The surface covered by the binder combines helices, a loop and the exposed edge of a β-sheet. It belongs to a diguanylate cyclase from Alphaproteobacteria, possibly just one domain of that enzyme. The binder, an 86-residue miniprotein, lays its first helix against a target helix and pairs its second strand with the sheet. All structures and binding outcomes here are computed, not measured.

Target sequence: MTYLEKPADEDTLVPVANRRAFVREMSRVVAYAERYGANFSVLYFDINGFKEINDRFGHAAGDAALRQIAELLAENIRESDIVSRLGGDEVGVILAQADVAAAAENAVSLSALIAATPFEWESTSVPLSVSYGAYSFSGKKDAGEAPQRADEAMYENKQGRASNGS

Starting binder: MSIEEQVEVLLDLFKDPEFSRLQNELKDAVKKGDEEEAEKLKEELEKVIKRFMKSKGSHLFEIVTVGATKSGDTVYVYFQLYAAAN

Predicted complex (target, then binder):
Amino acid sequence: MTYLEKPADEDTLVPVANRRAFVREMSRVVAYAERYGANFSVLYFDINGFKEINDRFGHAAGDAALRQIAELLAENIRESDIVSRLGGDEVGVILAQADVAAAAENAVSLSALIAATPFEWESTSVPLSVSYGAYSFSGKKDAGEAPQRADEAMYENKQGRASNGS
Amino acid sequence: MSIEEQVEVLLDLFKDPEFSRLQNELKDAVKKGDEEEAEKLKEELEKVIKRFMKSKGSHLFEIVTVGATKSGDTVYVYFQLYAAAN
């Protein structure tokens, strides 16, 4: 019996939602996007070298590293957003009402925050880093418009200072 | 296939070794300023995503584009996905 099979919506190791809650919430926002043409985004993080942390410092160290990452993410997203542990070293974030530019900005800032925050374990400083993907979803309500490349959306947003491009 | 099952397929894609490898190669190409290689890798990622979703019977997304950008010394890869209308 493992904590991953617990029916509750919270992960037993870290104070964030579990995979079941993530799939349920993701399904809700996908259905909403299909119905109303809304945007949402998902960030998917994978901890680099997580097995090595466990092998070198023990599972308590790996647990503490996960907890630090989960706390950093939770403190740096909105209350309407969701952080979930999806597996051993995998963390997902659902960003409500976020387009590709917002998702990219969050992915960059959150991964940089993780890398800039040393993980201290028993007097050893262990650098952390994550691999990530950012996935932005749009409904088909405006399907008559040509598909927009992700780079173009990101570029237009960065060039628009006060106006932010629309 | 239920929406929950389609979401699970998407989560499986995120763990796919070829998908992960191509993302890392794209980050590398962008860091080096190799625009031609970066464009090739974006197109390959788009194809891999579409083939993966199709092979699993998922219809969740019709249009996929891949982007990558550099901010300081950090490169990130992002995806634009359009949900199917029905």

Each mutant makes one edit to the incumbent, the best design so far, and is compared with it.

## Mutant 1: E8Q

What does E8Q, in the binder's first helix, do to the starting design? It is predicted to impair binding. Glu8 forms a salt bridge with target Arg19 and rests against target Val23. Glutamine keeps the Val23 contact but lacks the charge for the bridge, which probably explains the loss. The starting design remains the incumbent.

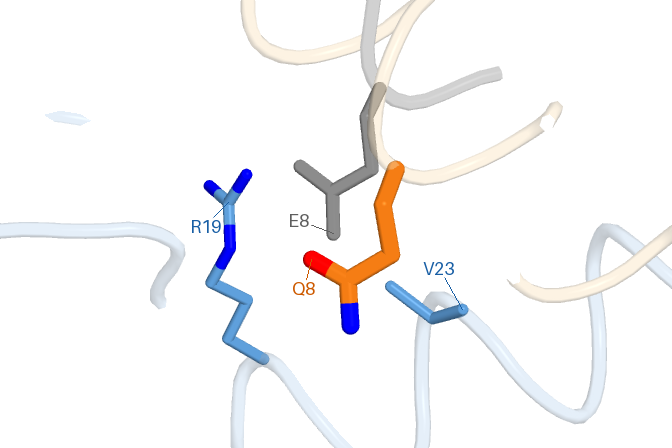
E8Q beside target Arg19 and Val23, with the old side chain gray, the new one orange and target residues blue. In every panel, a dashed line is a polar contact in that particular model; some don't hold up in repeat predictions, and the text doesn't count them.

## Mutant 2: I3L

How does I3L fare near the start of that helix? Predicted binding is stronger, and this mutant becomes the incumbent. Both isomers touch target Ser27, Val30 and Ala31, so the local contacts do not explain the gain. Leucine may simply suit a helix better. Farther away, binder Gln80 gains a hydrogen bond to the backbone of target Ser136.

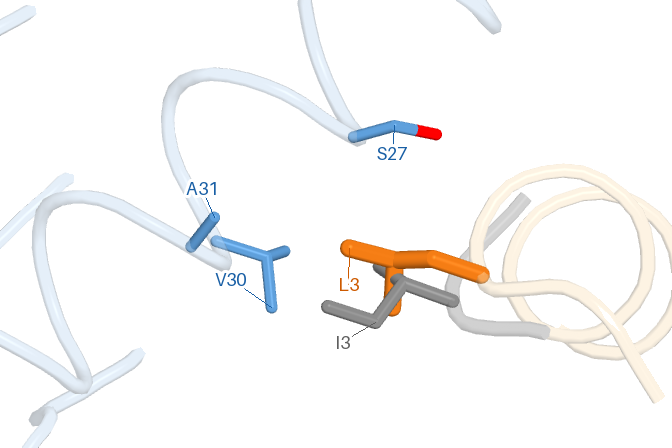
I3L with target Ser27, Val30 and Ala31.

## Mutant 3: A85K

What follows from A85K, in the binder's tail? Computed binding goes down, so the edit is dropped. Alanine has no lasting contact with the target, whereas lysine lies against target Lys141. Repulsion between these positive charges is a likely cause.

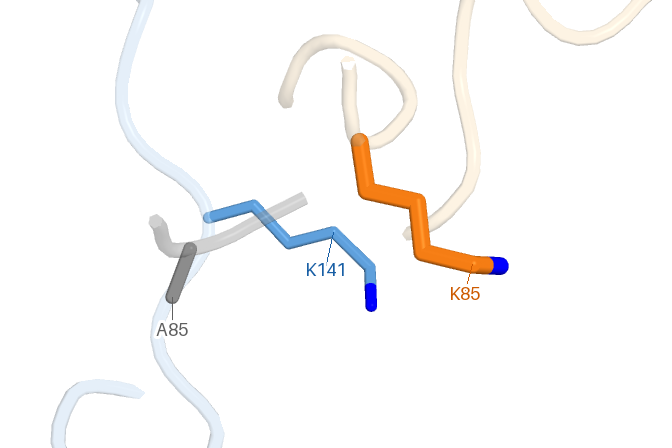
A85K near target Lys141, with the old binder laid onto the new pose.

## Mutant 4: V7F

What is the effect of V7F in the first helix? It is predicted to be strongly deleterious and is discarded. Valine nestles against target Val23 and Met26. The phenyl ring keeps Met26 but leaves Val23 for Val30 and Phe40, while binder Leu3 loses target Ser27. The ring seems too bulky for the helices to sit together as before.

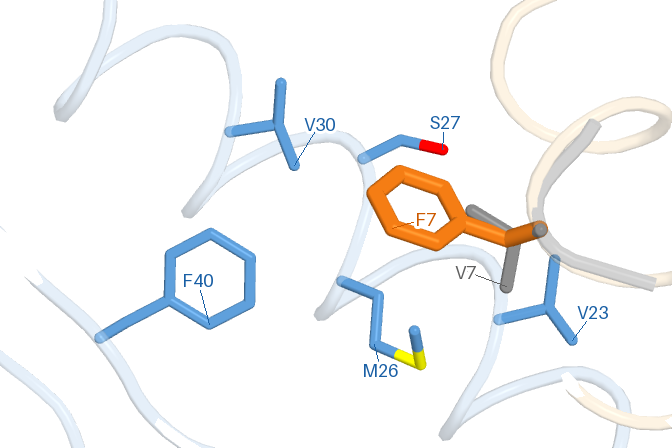
V7F among target Val23, Met26, Ser27, Val30 and Phe40.

## Mutant 5: Y78W

Does Y78W, on the second strand, help or hurt? It is expected to hurt, and tyrosine stays. Tyr78 touches target Val100, Ala150, Asp151 and Met154, of which tryptophan retains only Val100. The binder shifts, and its Lys42 loses a salt bridge with target Asp151. The larger ring system probably cannot fit the same space.

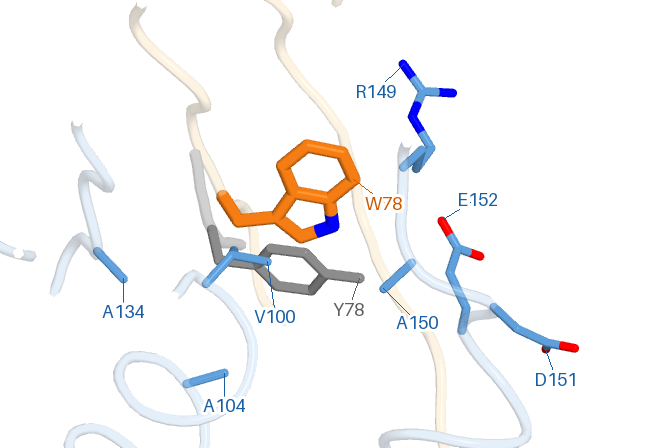
Y78W with target Val100, Ala104, Ala134 and Arg149 through Glu152.

## Mutant 6: E4L

How does the incumbent respond to E4L in the first helix? Predicted binding is weaker, so glutamate is retained. Either side chain leans on target Val23, and the scattered contact changes elsewhere offer no clear explanation. A hydrophobic neighbor is evidently not enough to make leucine the favored choice.

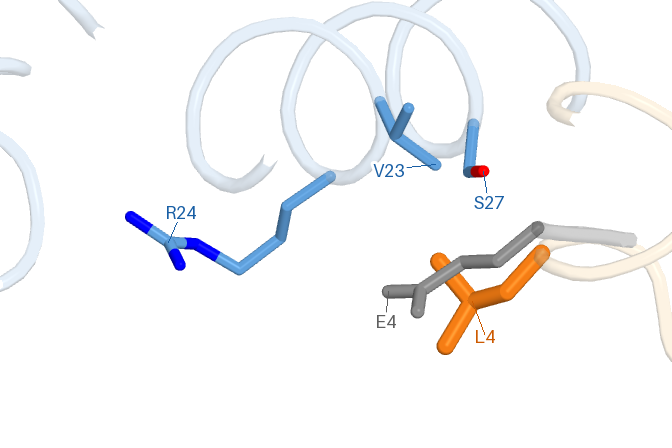
E4L near target Val23, Arg24 and Ser27.

## Mutant 7: L3V

What happens when position 3 changes again, with L3V? The edit is predicted to be deleterious, and Leu3 stays. Valine still meets target Ser27 but lets go of Val30 and Ala31, and the binder shifts. Isoleucine and leucine both reach those nonpolar residues, suggesting that valine is too short.

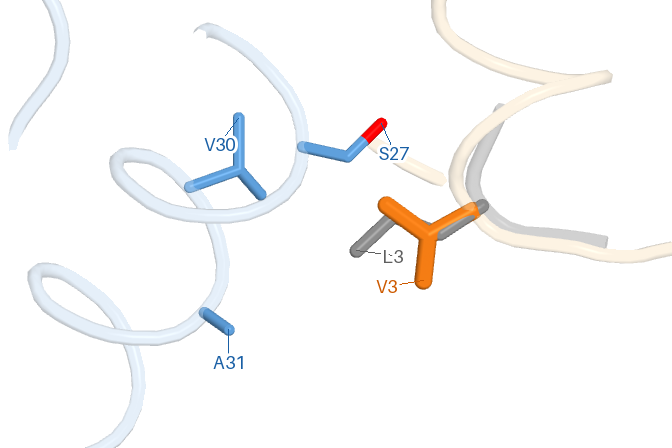
L3V with target Ser27, Val30 and Ala31.

## Mutant 8: E8P

What does E8P do within the first helix? Computed binding goes down sharply, leaving the incumbent unchanged. Like glutamine, proline touches target Val23 but gives up the salt bridge to Arg19. It also lacks the backbone NH needed for helical hydrogen bonding. Distortion could explain why binder Glu4 loses target Val23 and binder Leu11 loses target Arg19.

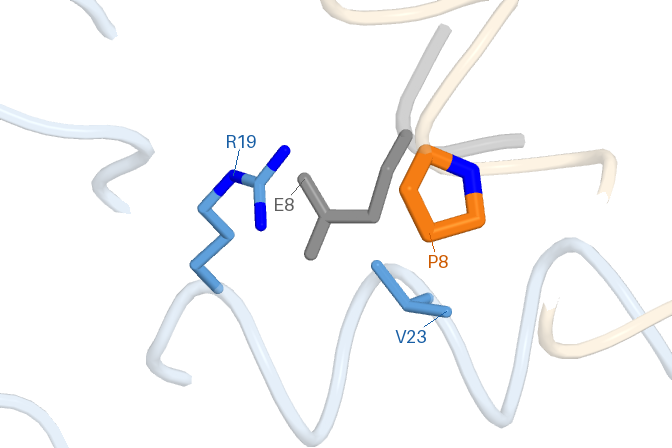
E8P beside target Arg19 and Val23.

## Mutant 9: F79Y

How does F79Y, on the second strand, compare? It is predicted to improve binding and joins I3L in the incumbent. Either ring lies against target Tyr135, while the backbone hydrogen-bonds to target Ala134 and Ser136. The added hydroxyl shows no new target partner, so the contacts leave the gain unexplained.

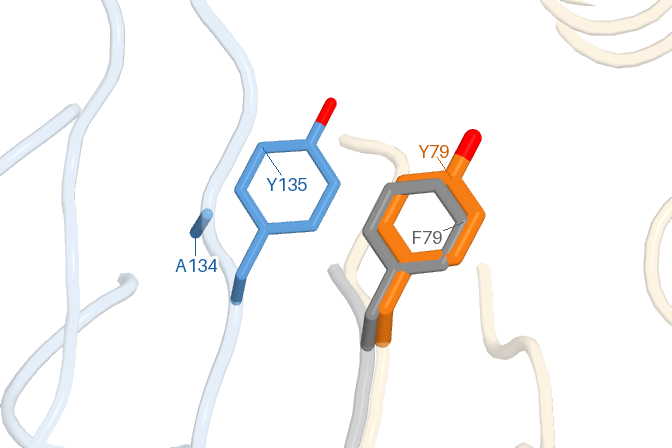
F79Y beside target Ala134 and Tyr135.

## Mutant 10: L10R

What comes of L10R in the first helix? It is expected to hurt binding and is not kept. Leucine contacts target Phe137, whereas arginine meets target Tyr135, with the binder in a different pose. A long, charged side chain is probably hard to accommodate in this hydrophobic patch.

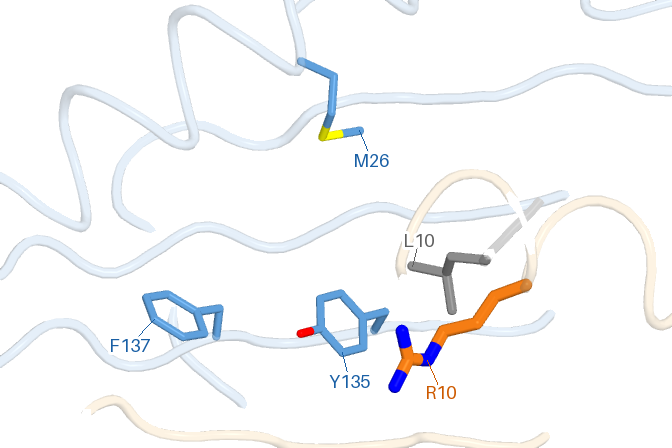
L10R with target Met26, Tyr135 and Phe137.

## Mutant 11: F14M

Where does F14M, farther along that helix, leave the design? Predicted binding is weaker, so Phe14 remains. Both residues touch target Tyr44 and Tyr135. With the partners unchanged, the cause is uncertain, but a rigid aromatic ring may fit these tyrosines better than flexible methionine does.

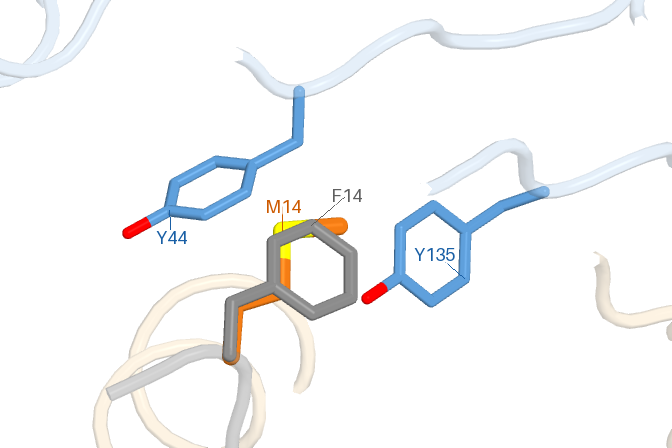
F14M beside target Tyr44 and Tyr135.

## Mutant 12: K15L

What about K15L at the neighboring position? It is predicted to impair binding severely and is set aside. Lys15 makes a salt bridge with target Glu90. Leucine still touches that glutamate but cannot pair with its charge, a plausible reason for the drop. Hydrogen bonds from binder Thr65 and Ala68 to target Ala150 and Asp151 also disappear.

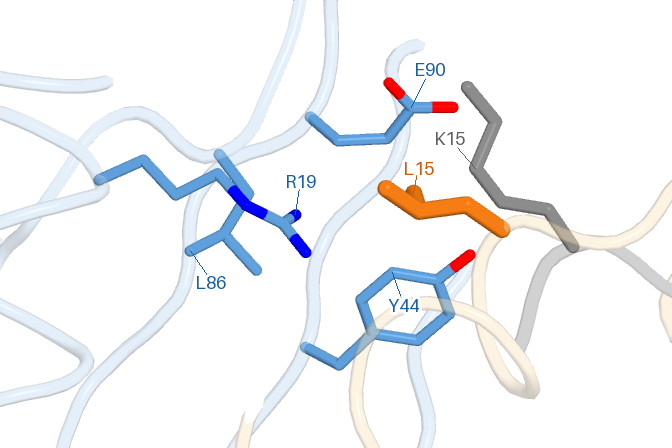
K15L with target Arg19, Tyr44, Leu86 and Glu90.

## Mutant 13: K15W

How does K15W perform at the same site? Computed binding goes down, though less steeply than with leucine, and lysine stays. Tryptophan spreads over target Leu86, Gly87 and Glu90 but also forfeits the salt bridge. Its broader contact may partly make up for the missing charge.

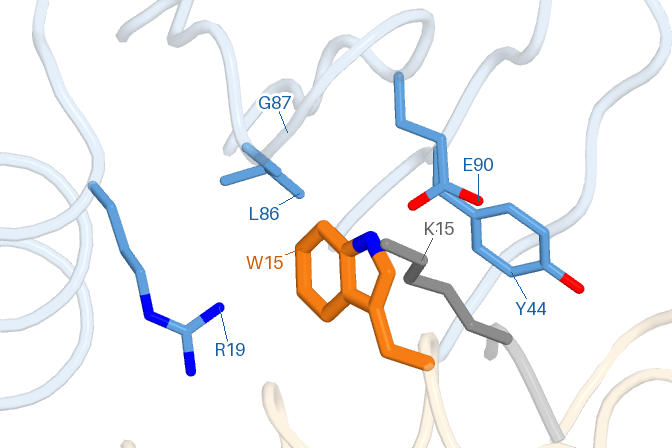
K15W with target Arg19, Tyr44, Leu86, Gly87 and Glu90.

## Mutant 14: E8F

What results from E8F in the first helix? It is predicted to be highly deleterious, so Glu8 is kept. The ring touches target Phe22 as well as Val23, but the Arg19 salt bridge is gone. The binder shifts, and its Leu3, Glu4 and Val7 lose contacts along the target helix. Glutamine, proline and phenylalanine all point to the value of negative charge here, with bulk probably adding to this penalty.

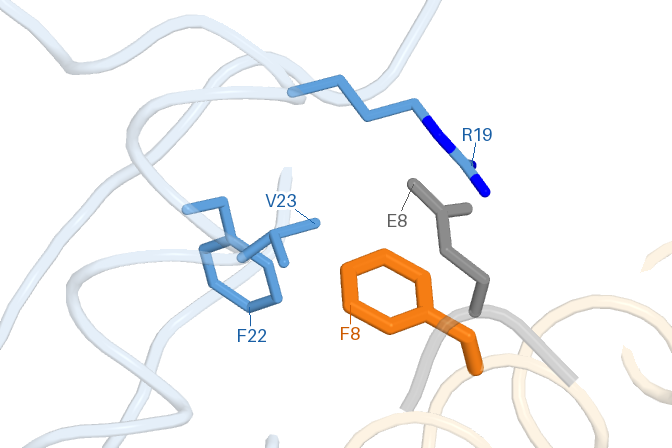
E8F beside target Arg19, Phe22 and Val23.

## Mutant 15: A83V

What does A83V do at the end of the second strand? It is predicted to be beneficial and enters the incumbent. In the preceding design, Ala83 touches target Glu34. Valine instead meets target Phe137 and makes a backbone hydrogen bond with Ser138. Its branched, nonpolar side chain favors strands and may secure the end of the pairing. Elsewhere, binder Leu10 moves from target Phe137 to Met26, and binder Leu11 gains target Leu86.

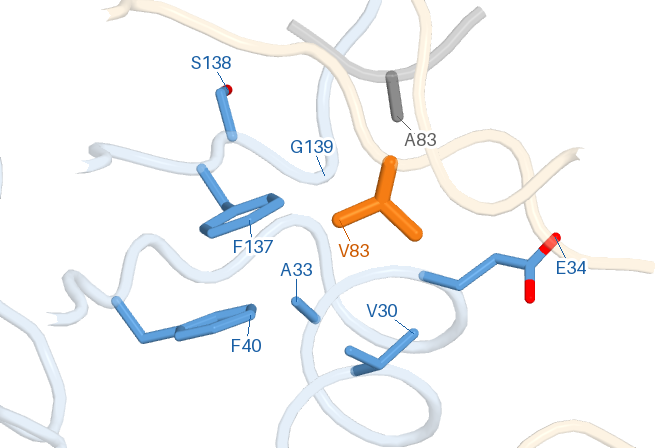
A83V with target Val30, Ala33, Glu34, Phe40, Phe137, Ser138 and Gly139.

## What the predictions favor

The best design overall is I3L/F79Y/A83V. Its predicted binding is far stronger than that of the start, and its interface is modelled with confidence.

Final binder: MSLEEQVEVLLDLFKDPEFSRLQNELKDAVKKGDEEEAEKLKEELEKVIKRFMKSKGSHLFEIVTVGATKSGDTVYVYYQLYVAAN

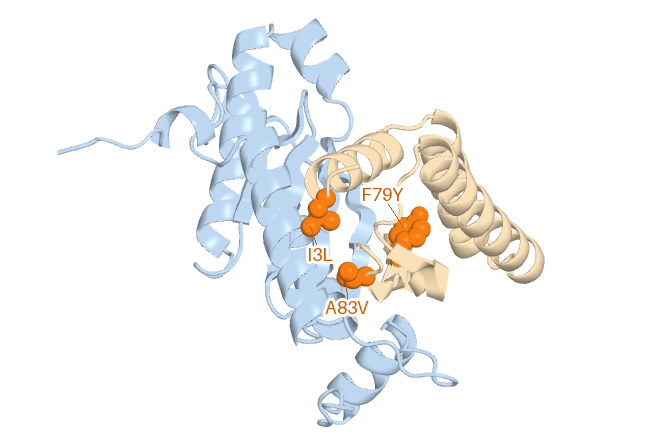
The final complex, with the target pale blue, the binder pale orange and side chains that differ from the start as orange spheres.

Along the target's sheet edge, the predictions favor a binder strand whose positions 77, 79, 81 and 83 make backbone hydrogen bonds to target Ala134, Ser136 and Ser138. Tyrosine is preferred to tryptophan at 78 and to phenylalanine at 79, and valine to alanine at 83.

On the binder's first helix, they favor well-fitted hydrophobic residues: Leu3 reaching target Val30, compact Val7 against target Val23 and Met26, Leu10 near target Met26, and aromatic Phe14 against target Tyr44 and Tyr135. Charged residues complete this face. Binder Glu8 pairs with target Arg19, binder Lys15 sits by target Glu90 (although their salt bridge is not seen in the final model), and glutamate is preferred to leucine at 4.

The changes expected to hurt most are a bulky ring at binder position 7, proline or phenylalanine at 8, and leucine at 15. The predictions also argue against any loss of charge at 8 or 15, a shorter side chain at 3, arginine at 10, methionine at 14, and lysine at 85 beside target Lys141.